Editing a nanobody against a Tctex-type dynein light chain

The target is the Tctex-type dynein light chain from Pythiaceae.

Target sequence: MPHNTKDFDFPLLKSDVTQIVQETVLSTLEGNAYDHKKVNDWTTTVAASCVDDLQKLSMNFKYIVTCFVRQRKGAGLELHSSSYWDEKTDGACIVSWENPTMSVVVSVYGIAITSSS

Starting nanobody, numbered sequentially along the chain: QVQLVESGGGLVQAGDSLRLACAASGITSSPYAMGWFRQAPGKEREYIARILWRLGITYYADSVKGRYTISRDNAKNTAYLQMNSLKPEDTANYYCAASREMRNLKTESGYDYWGQGTQVTVSS

Folding the sequences together gives this model.
């Protein structure tokens, strides 16, 4: 566990954040085909579970997690975000996953909690 | 060569607690995850819990959530399953498992190594 000023550097957590997101997505979605009746519950579960696990990883950040699931039908998609934040401490981790019927993008944004707030 | 050895099983009364241990040997590097499954007579093996080894994050099946706690000791390469408020329905052979890599770890196919099992019997 980080023990100094690096404890407030979200980019340093990217590999851990990626693991948490990937585990959550697999636990929720693997083995399932796209199902419009269930997708709202799946996206809610993934986003909420990620937030819960992230705070266990580190309490030094505010987190925003978004979960996007779409049916694989060949249409194009472009997702973009912009942020005004502290580039030295704040950051984003974007994780993609897919199976034969659906494509998933989970975005995690970490904003360091600092004394200047 | 990885070997997993379970211990701590036995006969207990309903409402009692029991702690299972799973010691891993022959490991040159830490596993990705360790988990517990159980199998009652005439039933398929049921996922119970798992722990991601490096991060220490735990997950539980709904049937045991709130009653069971999985943990690990990195220094001893050992995973533990604390089972509280035991019920006759918890009677089963309990198996420890380990996975070398990220997979769907709620299924048996996600694990590379298995112990031989330890019997837990809960009388009413």
């Amino acid at each position: 566990m980080p023990h100094n000023t690096k404890d407030f550097d979200f980019p340093l957590l990217k590999s851990d954040v990626t693991q948490i997101v990937q585990e959550t997505v697999l636990s929720t979605l693997e083995g399932n085909a796209y199902d419009h009746k269930k997708v709202n519950d799946w996206t809610t579960t993934v986003a909420a579970s990620c937030v819960d696990d992230l705070q266990k990883l580190s309490m030094n950040f505010k987190y925003i997690v978004t979960c996007f699931v779409r049916q694989r039908k060949g249409a194009g998609l472009e997702l973009h975000s912009s942020s005004y934040w502290d580039e030295k401490t704040d950051g984003a981790c974007i994780v993609s996953w897919e199976n034969p019927t659906m494509s998933v993008v989970v975005s995690v944004y970490g904003i360091a909690i600092t004394s200047s707030s | 060569q990885v070997q997993l050895v379970e211990s701590g099983g036995g006969l207990v009364q309903a409402g009692d607690s029991l702690r299972l241990a799973c010691a891993a040997s022959g490991i040159t590097s830490s596993p990705y995850a360790m988990g517990w499954f159980r199998q009652a007579p005439g039933k398929e093996r049921e996922y119970i819990a798992r722990i991601l080894w490096r991060l220490g994050i735990t997950y539980y099946a709904d049937s045991v959530k709130g009653r069971y706690t999985i943990s690990r000791d990195n220094a001893k390469n050992t995973a533990y399953l604390q089972m509280n408020s035991l019920k006759p329905e918890d009677t089963a052979n309990y198996y420890c498992a380990a996975s070398r890599e990220m997979r769907n770890l709620k299924t048996e196919s996600g694990y590379d190594y298995w112990g031989q099992g330890t019997q837990v019997t809960v009388s009413s």

All structures and binding changes here are computed predictions, and none has been checked by measurement.

Q: The starting nanobody is our reference, and its placement on the target is too uncertain to assign contacts. What happens with asparagine in place of Arg54, in its CDR2 loop?

A: Predicted affinity falls, and the reference stands. The candidate has no reliable placement either, so contacts cannot explain the result.

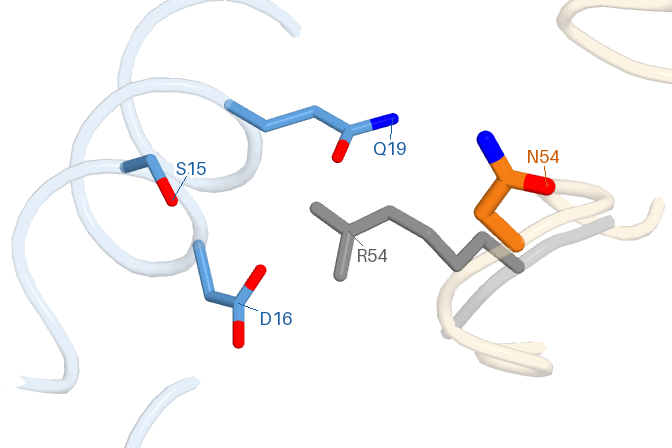
Asparagine (orange) in place of binder Arg54 (gray), with target Ser15, Asp16 and Gln19 (blue). Throughout, dashed lines are the polar contacts of just the one model drawn; a bond that most other predictions lack is treated as absent in the text.

Q: Binder Asn104, in CDR3, likewise has no partners we can name. How does tyrosine in place of Asn104 fare?

A: The edit is computed to be unfavorable and is dropped. The binding geometry remains uncertain and offers no explanation.

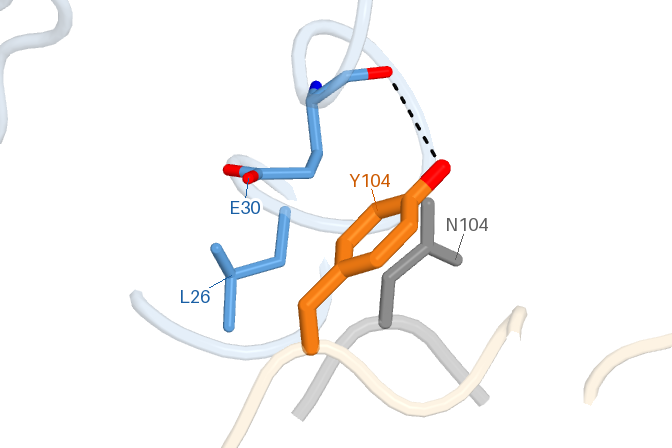
Tyrosine in place of binder Asn104, with target Leu26 and Glu30.

Q: Back in CDR2, the contacts of binder Leu52 are also unknown. What about arginine in place of Leu52?

A: Predicted affinity rises, and this candidate becomes the reference. The nanobody now takes a definite position, with Arg52 lying against target Glu23 and forming a salt bridge to it. A positive charge probably suits this acidic spot on the target helix better than a nonpolar leucine does.

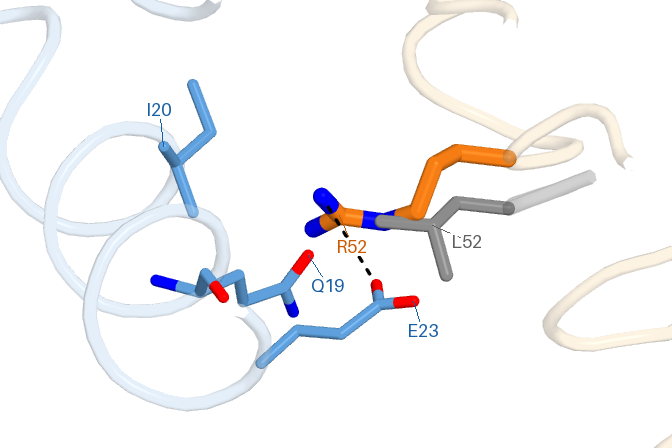
Arginine in place of binder Leu52, with target Gln19, Ile20 and Glu23.

Q: In this reference, binder Arg50 of CDR2 also forms a salt bridge with target Glu23. What does serine in place of Arg50 do?

A: Computed binding goes down sharply, so Arg50 stays. The nanobody can no longer be placed reliably. Serine is short and uncharged, and losing the ion pair is the likely cause.

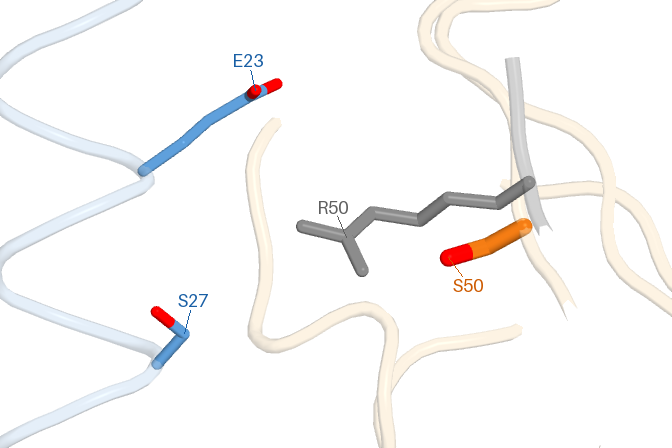
Serine in place of binder Arg50, with target Glu23 and Ser27.

Q: Binder Asn104 only grazes target Leu26, Ser27 and Glu30. What would you expect from leucine in place of Asn104?

A: It is predicted to be deleterious and is not kept. The modelled complex becomes uncertain. Leucine is close to asparagine in size but its side chain cannot form hydrogen bonds, which may matter beside serine and glutamate.

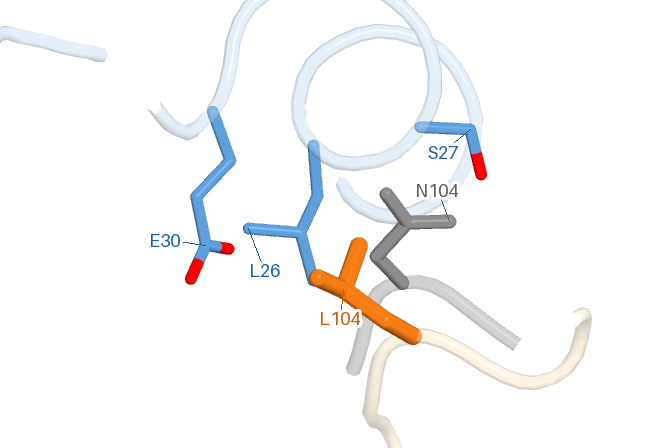
Leucine in place of binder Asn104, with target Leu26, Ser27 and Glu30.

Q: Next door in CDR3, binder Leu105 makes light contact with target Glu23. How does glutamate in place of Leu105 compare?

A: Predicted affinity is much lower, and the reference is unchanged. No dependable arrangement emerges, although repulsion between the new carboxylate and target Glu23 is a reasonable guess at the cause.

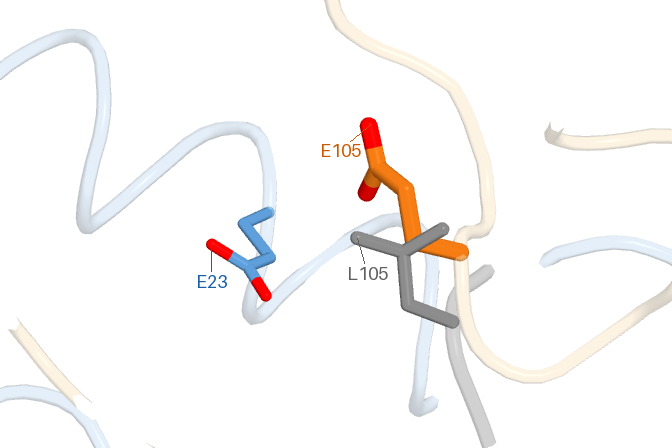
Glutamate in place of binder Leu105, with target Glu23.

Q: Return to binder Asn104 and its faint contacts with target Leu26, Ser27 and Glu30. What follows from phenylalanine in place of Asn104?

A: The edit is computed to be strongly unfavorable, and asparagine stays. The nanobody again lacks a clear position. Tyrosine, leucine and phenylalanine have each lost to asparagine, which suggests that this site prefers something small and polar.

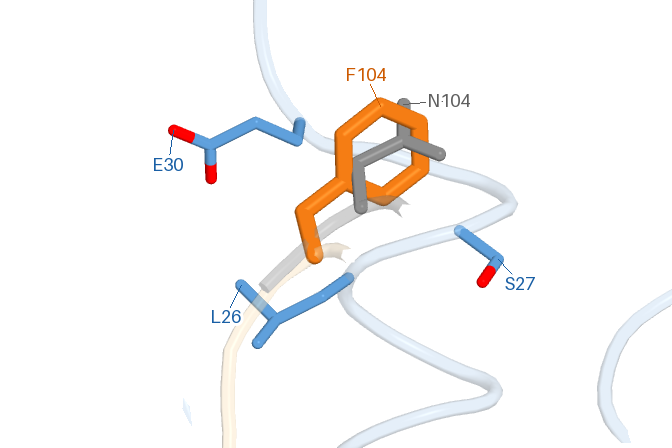
Phenylalanine in place of binder Asn104, with target Leu26, Ser27 and Glu30.

Q: Binder Leu105 still brushes target Glu23. What happens with lysine in place of Leu105?

A: Predicted affinity falls steeply, so leucine is retained. There is no trustworthy geometry to inspect. Since both charges fare badly, repulsion alone cannot be the explanation, and the position more likely needs leucine's shape or nonpolar surface.

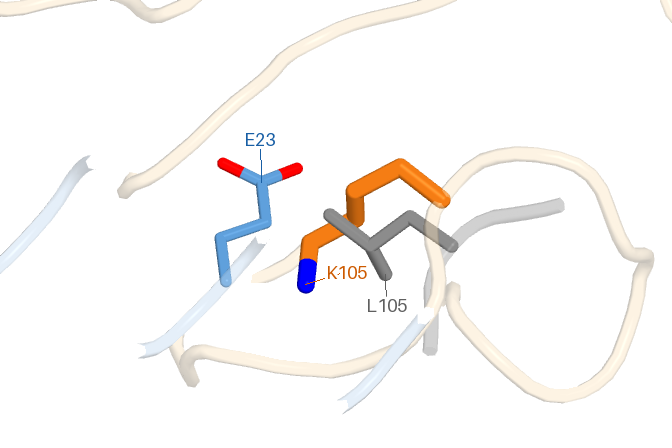
Lysine in place of binder Leu105, with target Glu23.

Q: Binder Leu55, in CDR2, rests against target Asp16 and Ile20. What does isoleucine in place of Leu55 change?

A: Computed binding goes up greatly, and the reference now carries both Arg52 and Ile55. Ile55 sits against target Ile20 and Leu57, exchanging an acidic neighbor for a hydrophobic one. Branching nearer the backbone probably fits this nonpolar patch better.

The rest of the interface shifts too. Binder Ile57 leaves target Ile20 and meets target Lys56, binder Asn104 gains a hydrogen bond to target Glu30, and binder Leu105 settles against target Glu23. Binder Arg52 loses its salt bridge to target Glu23, and binder Arg54 its hydrogen bond to target Gln19. Some of the gain may come from this reseating.

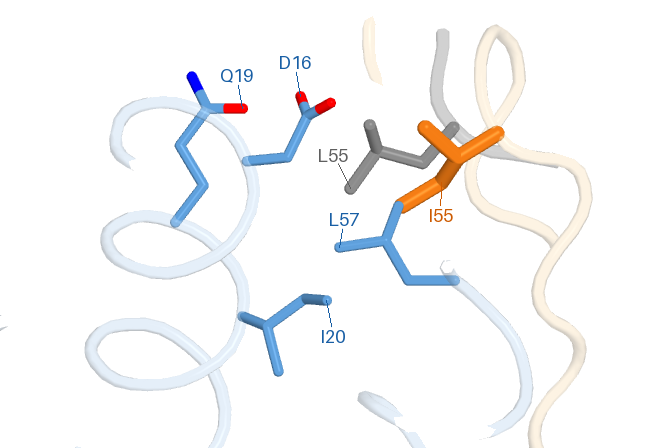
Isoleucine in place of binder Leu55, with target Asp16, Gln19, Ile20 and Leu57.

Q: Binder Asn104 now lies against target Leu26 and Ser27, with hydrogen bonds to the target's Leu26 backbone and Glu30. How does tyrosine in place of Asn104 fare in this setting?

A: Predicted affinity is far lower, and the edit is dropped. Tyrosine keeps only the contact with target Ser27, probably because its ring cannot reproduce the amide's hydrogen bonds. Binder Leu105 and Lys106 lose their packing against target Glu23 and Ser27, respectively. Binder Arg52 regains its salt bridge and binder Ile57 returns to target Ile20, evidently without compensating.

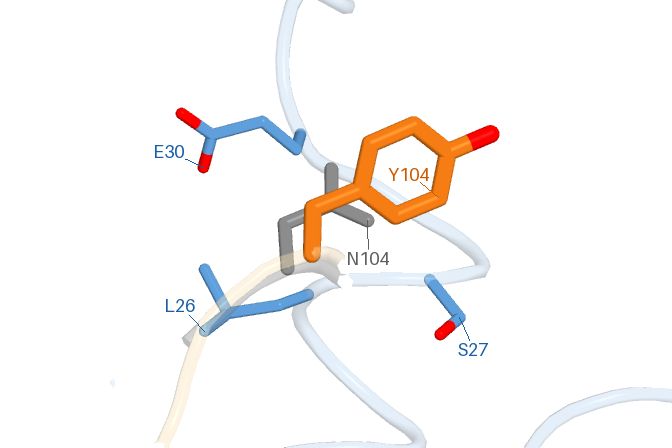
Tyrosine in place of binder Asn104, with target Leu26, Ser27 and Glu30.

Q: Binder Arg50 retains its salt bridge to target Glu23. What about aspartate in place of Arg50?

A: This is predicted to be highly deleterious, and the reference holds. Aspartate makes no stable target contact, and it plausibly turns attraction into repulsion. Binder Tyr32 moves against target Gln19 and Glu23, and binder Arg52 against that same glutamate. Meanwhile CDR3 loosens: Asn104 loses its packing with target Leu26 and its bond to target Glu30, and Leu105 its packing with target Glu23.

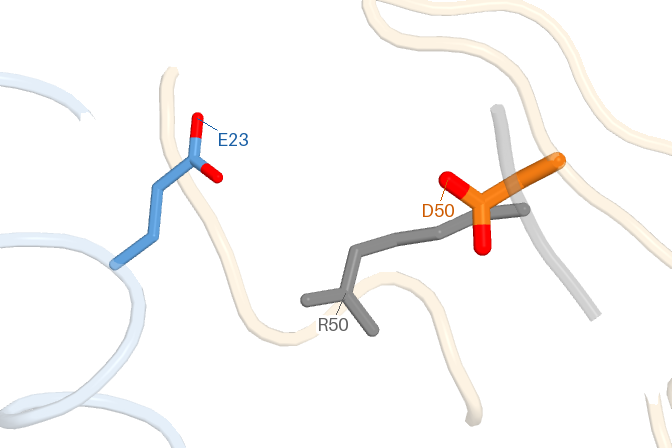
Aspartate in place of binder Arg50, with target Glu23.

Q: Binder Ile55 contacts target Ile20 and Leu57. What would phenylalanine in place of Ile55 do?

A: Computed binding goes down a long way, so isoleucine stays. The ring touches target Asp16 and Leu57, giving up Ile20. Binder Ile57 loses its packing with target Asp53, while binder Arg52 recovers its salt bridge. Leucine and phenylalanine both lean toward target Asp16, so shape seems to matter here beyond hydrophobicity.

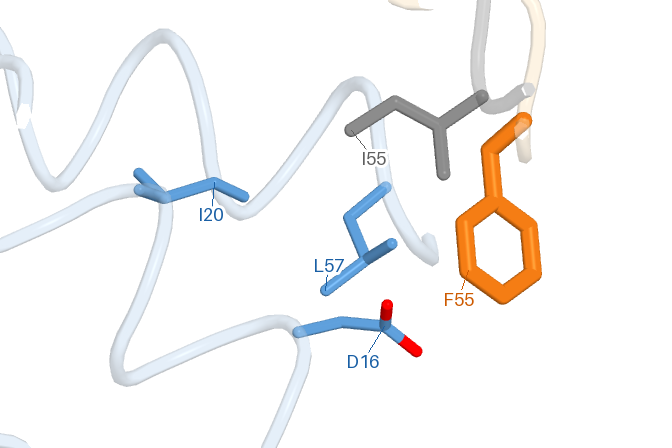
Phenylalanine in place of binder Ile55, with target Asp16, Ile20 and Leu57.

Q: In the reference, binder Arg52 only skims target Gln19 and Glu23. What is the effect of glutamate in place of Arg52?

A: Predicted affinity falls sharply, and arginine is kept. The complex loses its well-defined arrangement. Charges act beyond direct contact, so even a lightly engaged position may be unable to carry an acid near target Glu23.

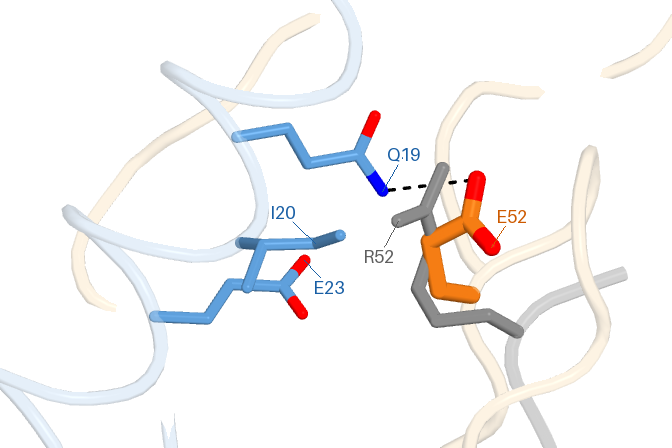
Glutamate in place of binder Arg52, with target Gln19, Ile20 and Glu23.

Q: Consider again the ion pair between binder Arg50 and target Glu23. How does tyrosine in place of Arg50 compare?

A: It is computed to be very unfavorable and is set aside. Tyrosine does lie against target Glu23 and hydrogen bond to it, and binder Arg52 resumes its salt bridge, but binder Leu105 loses its packing there. Together with serine and aspartate, this suggests that position 50 needs arginine's charge and reach.

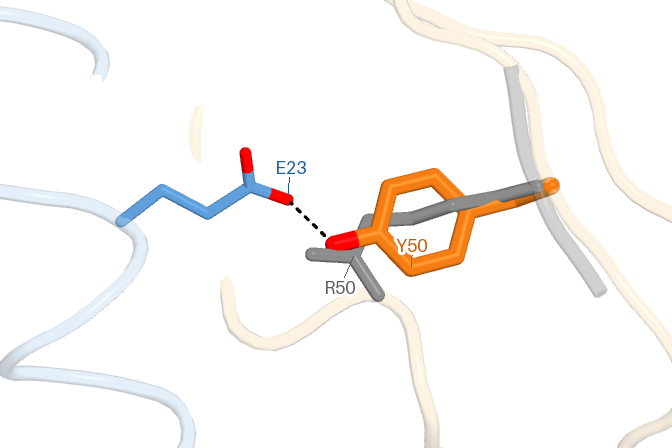
Tyrosine in place of binder Arg50, with target Glu23.

Q: Binder Asn104 sits against target Leu26 and Ser27 and bonds to the target's Leu26 backbone and Glu30. What happens with glutamine in place of Asn104?

A: Predicted affinity is much lower, so asparagine remains. Glutamine makes only glancing contact with those target residues. Binder Leu105 loses its packing with target Glu23, while the binder's Arg52 salt bridge and its Ile57 contact with target Ile20 return. One extra methylene probably carries the amide out of hydrogen-bonding position.

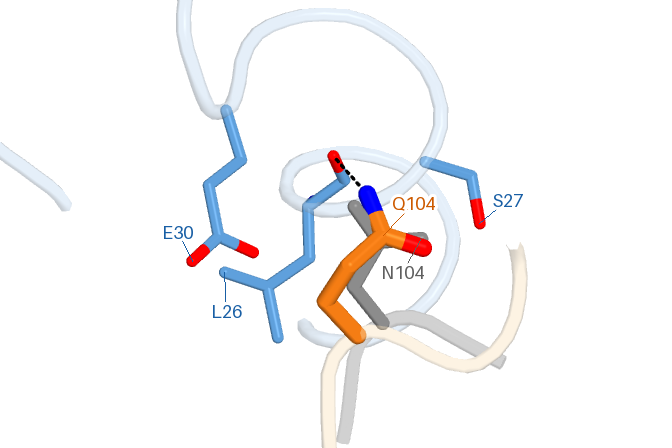
Glutamine in place of binder Asn104, with target Leu26, Ser27 and Glu30.

Q: Binder Ile57, in CDR2, rests on target Asp53 and Lys56. What does leucine in place of Ile57 do?

A: The edit is predicted to be beneficial, and this candidate becomes the reference. Binder Leu57 keeps both contacts and also reaches target Ile20. Branching farther from the backbone likely lets it cover more nonpolar surface without leaving its other partners.

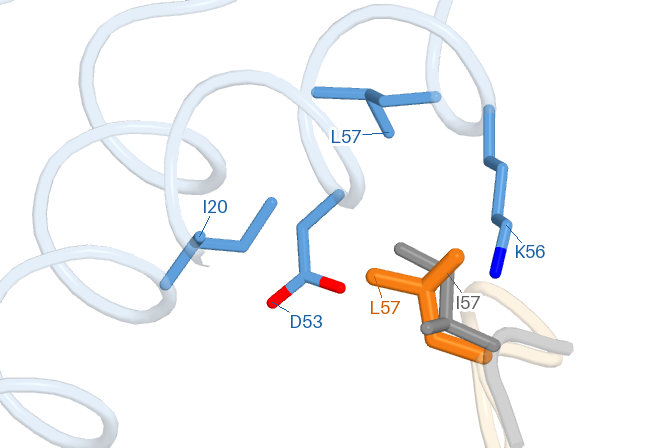
Leucine in place of binder Ile57, with target Ile20, Asp53, Lys56 and Leu57.

The best design overall has arginine in place of Leu52, isoleucine in place of Leu55 and leucine in place of Ile57. Its predicted affinity is far higher than that of the starting nanobody, and its interface is modelled with confidence.

Final sequence: QVQLVESGGGLVQAGDSLRLACAASGITSSPYAMGWFRQAPGKEREYIARIRWRIGLTYYADSVKGRYTISRDNAKNTAYLQMNSLKPEDTANYYCAASREMRNLKTESGYDYWGQGTQVTVSS

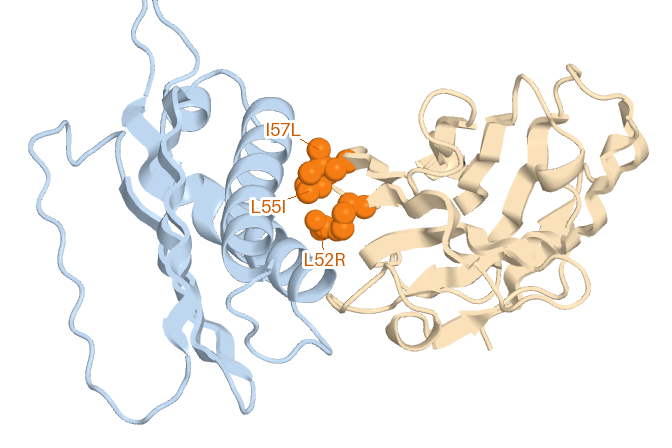
The whole final complex, with the target pale blue, the binder pale orange and the side chains that differ from the start as orange spheres.

The predictions favor positive charge facing the target's acidic helix. Binder Arg50 pairs with target Glu23, which also takes a hydrogen bond from binder Tyr32, and binder Arg54 pairs with target Asp16. Arginine is favored at binder position 52 too, where it ends up hydrogen bonded to target Gln19. Its salt bridge to target Glu23 appears in several losing candidates, so that contact alone is a poor guide.

Around target Ile20, the predictions favor aliphatic side chains of particular shape: isoleucine at binder position 55 and leucine at 57, with nearby binder Tyr59 bonding to target Asp53. In CDR3 they favor asparagine at 104, bonded to the target's Leu26 backbone and Glu30, and leucine at 105 against target Glu23. Binder Met102 lies across target Gln22, Glu23 and Leu26, and binder Lys106 against target Ser27, though neither was varied.

On the binder, the predictions argue against acids at 50 or 52, neutral substitutes for Arg50, either charge at 105, phenylalanine at 55, and longer or more hydrophobic side chains at 104.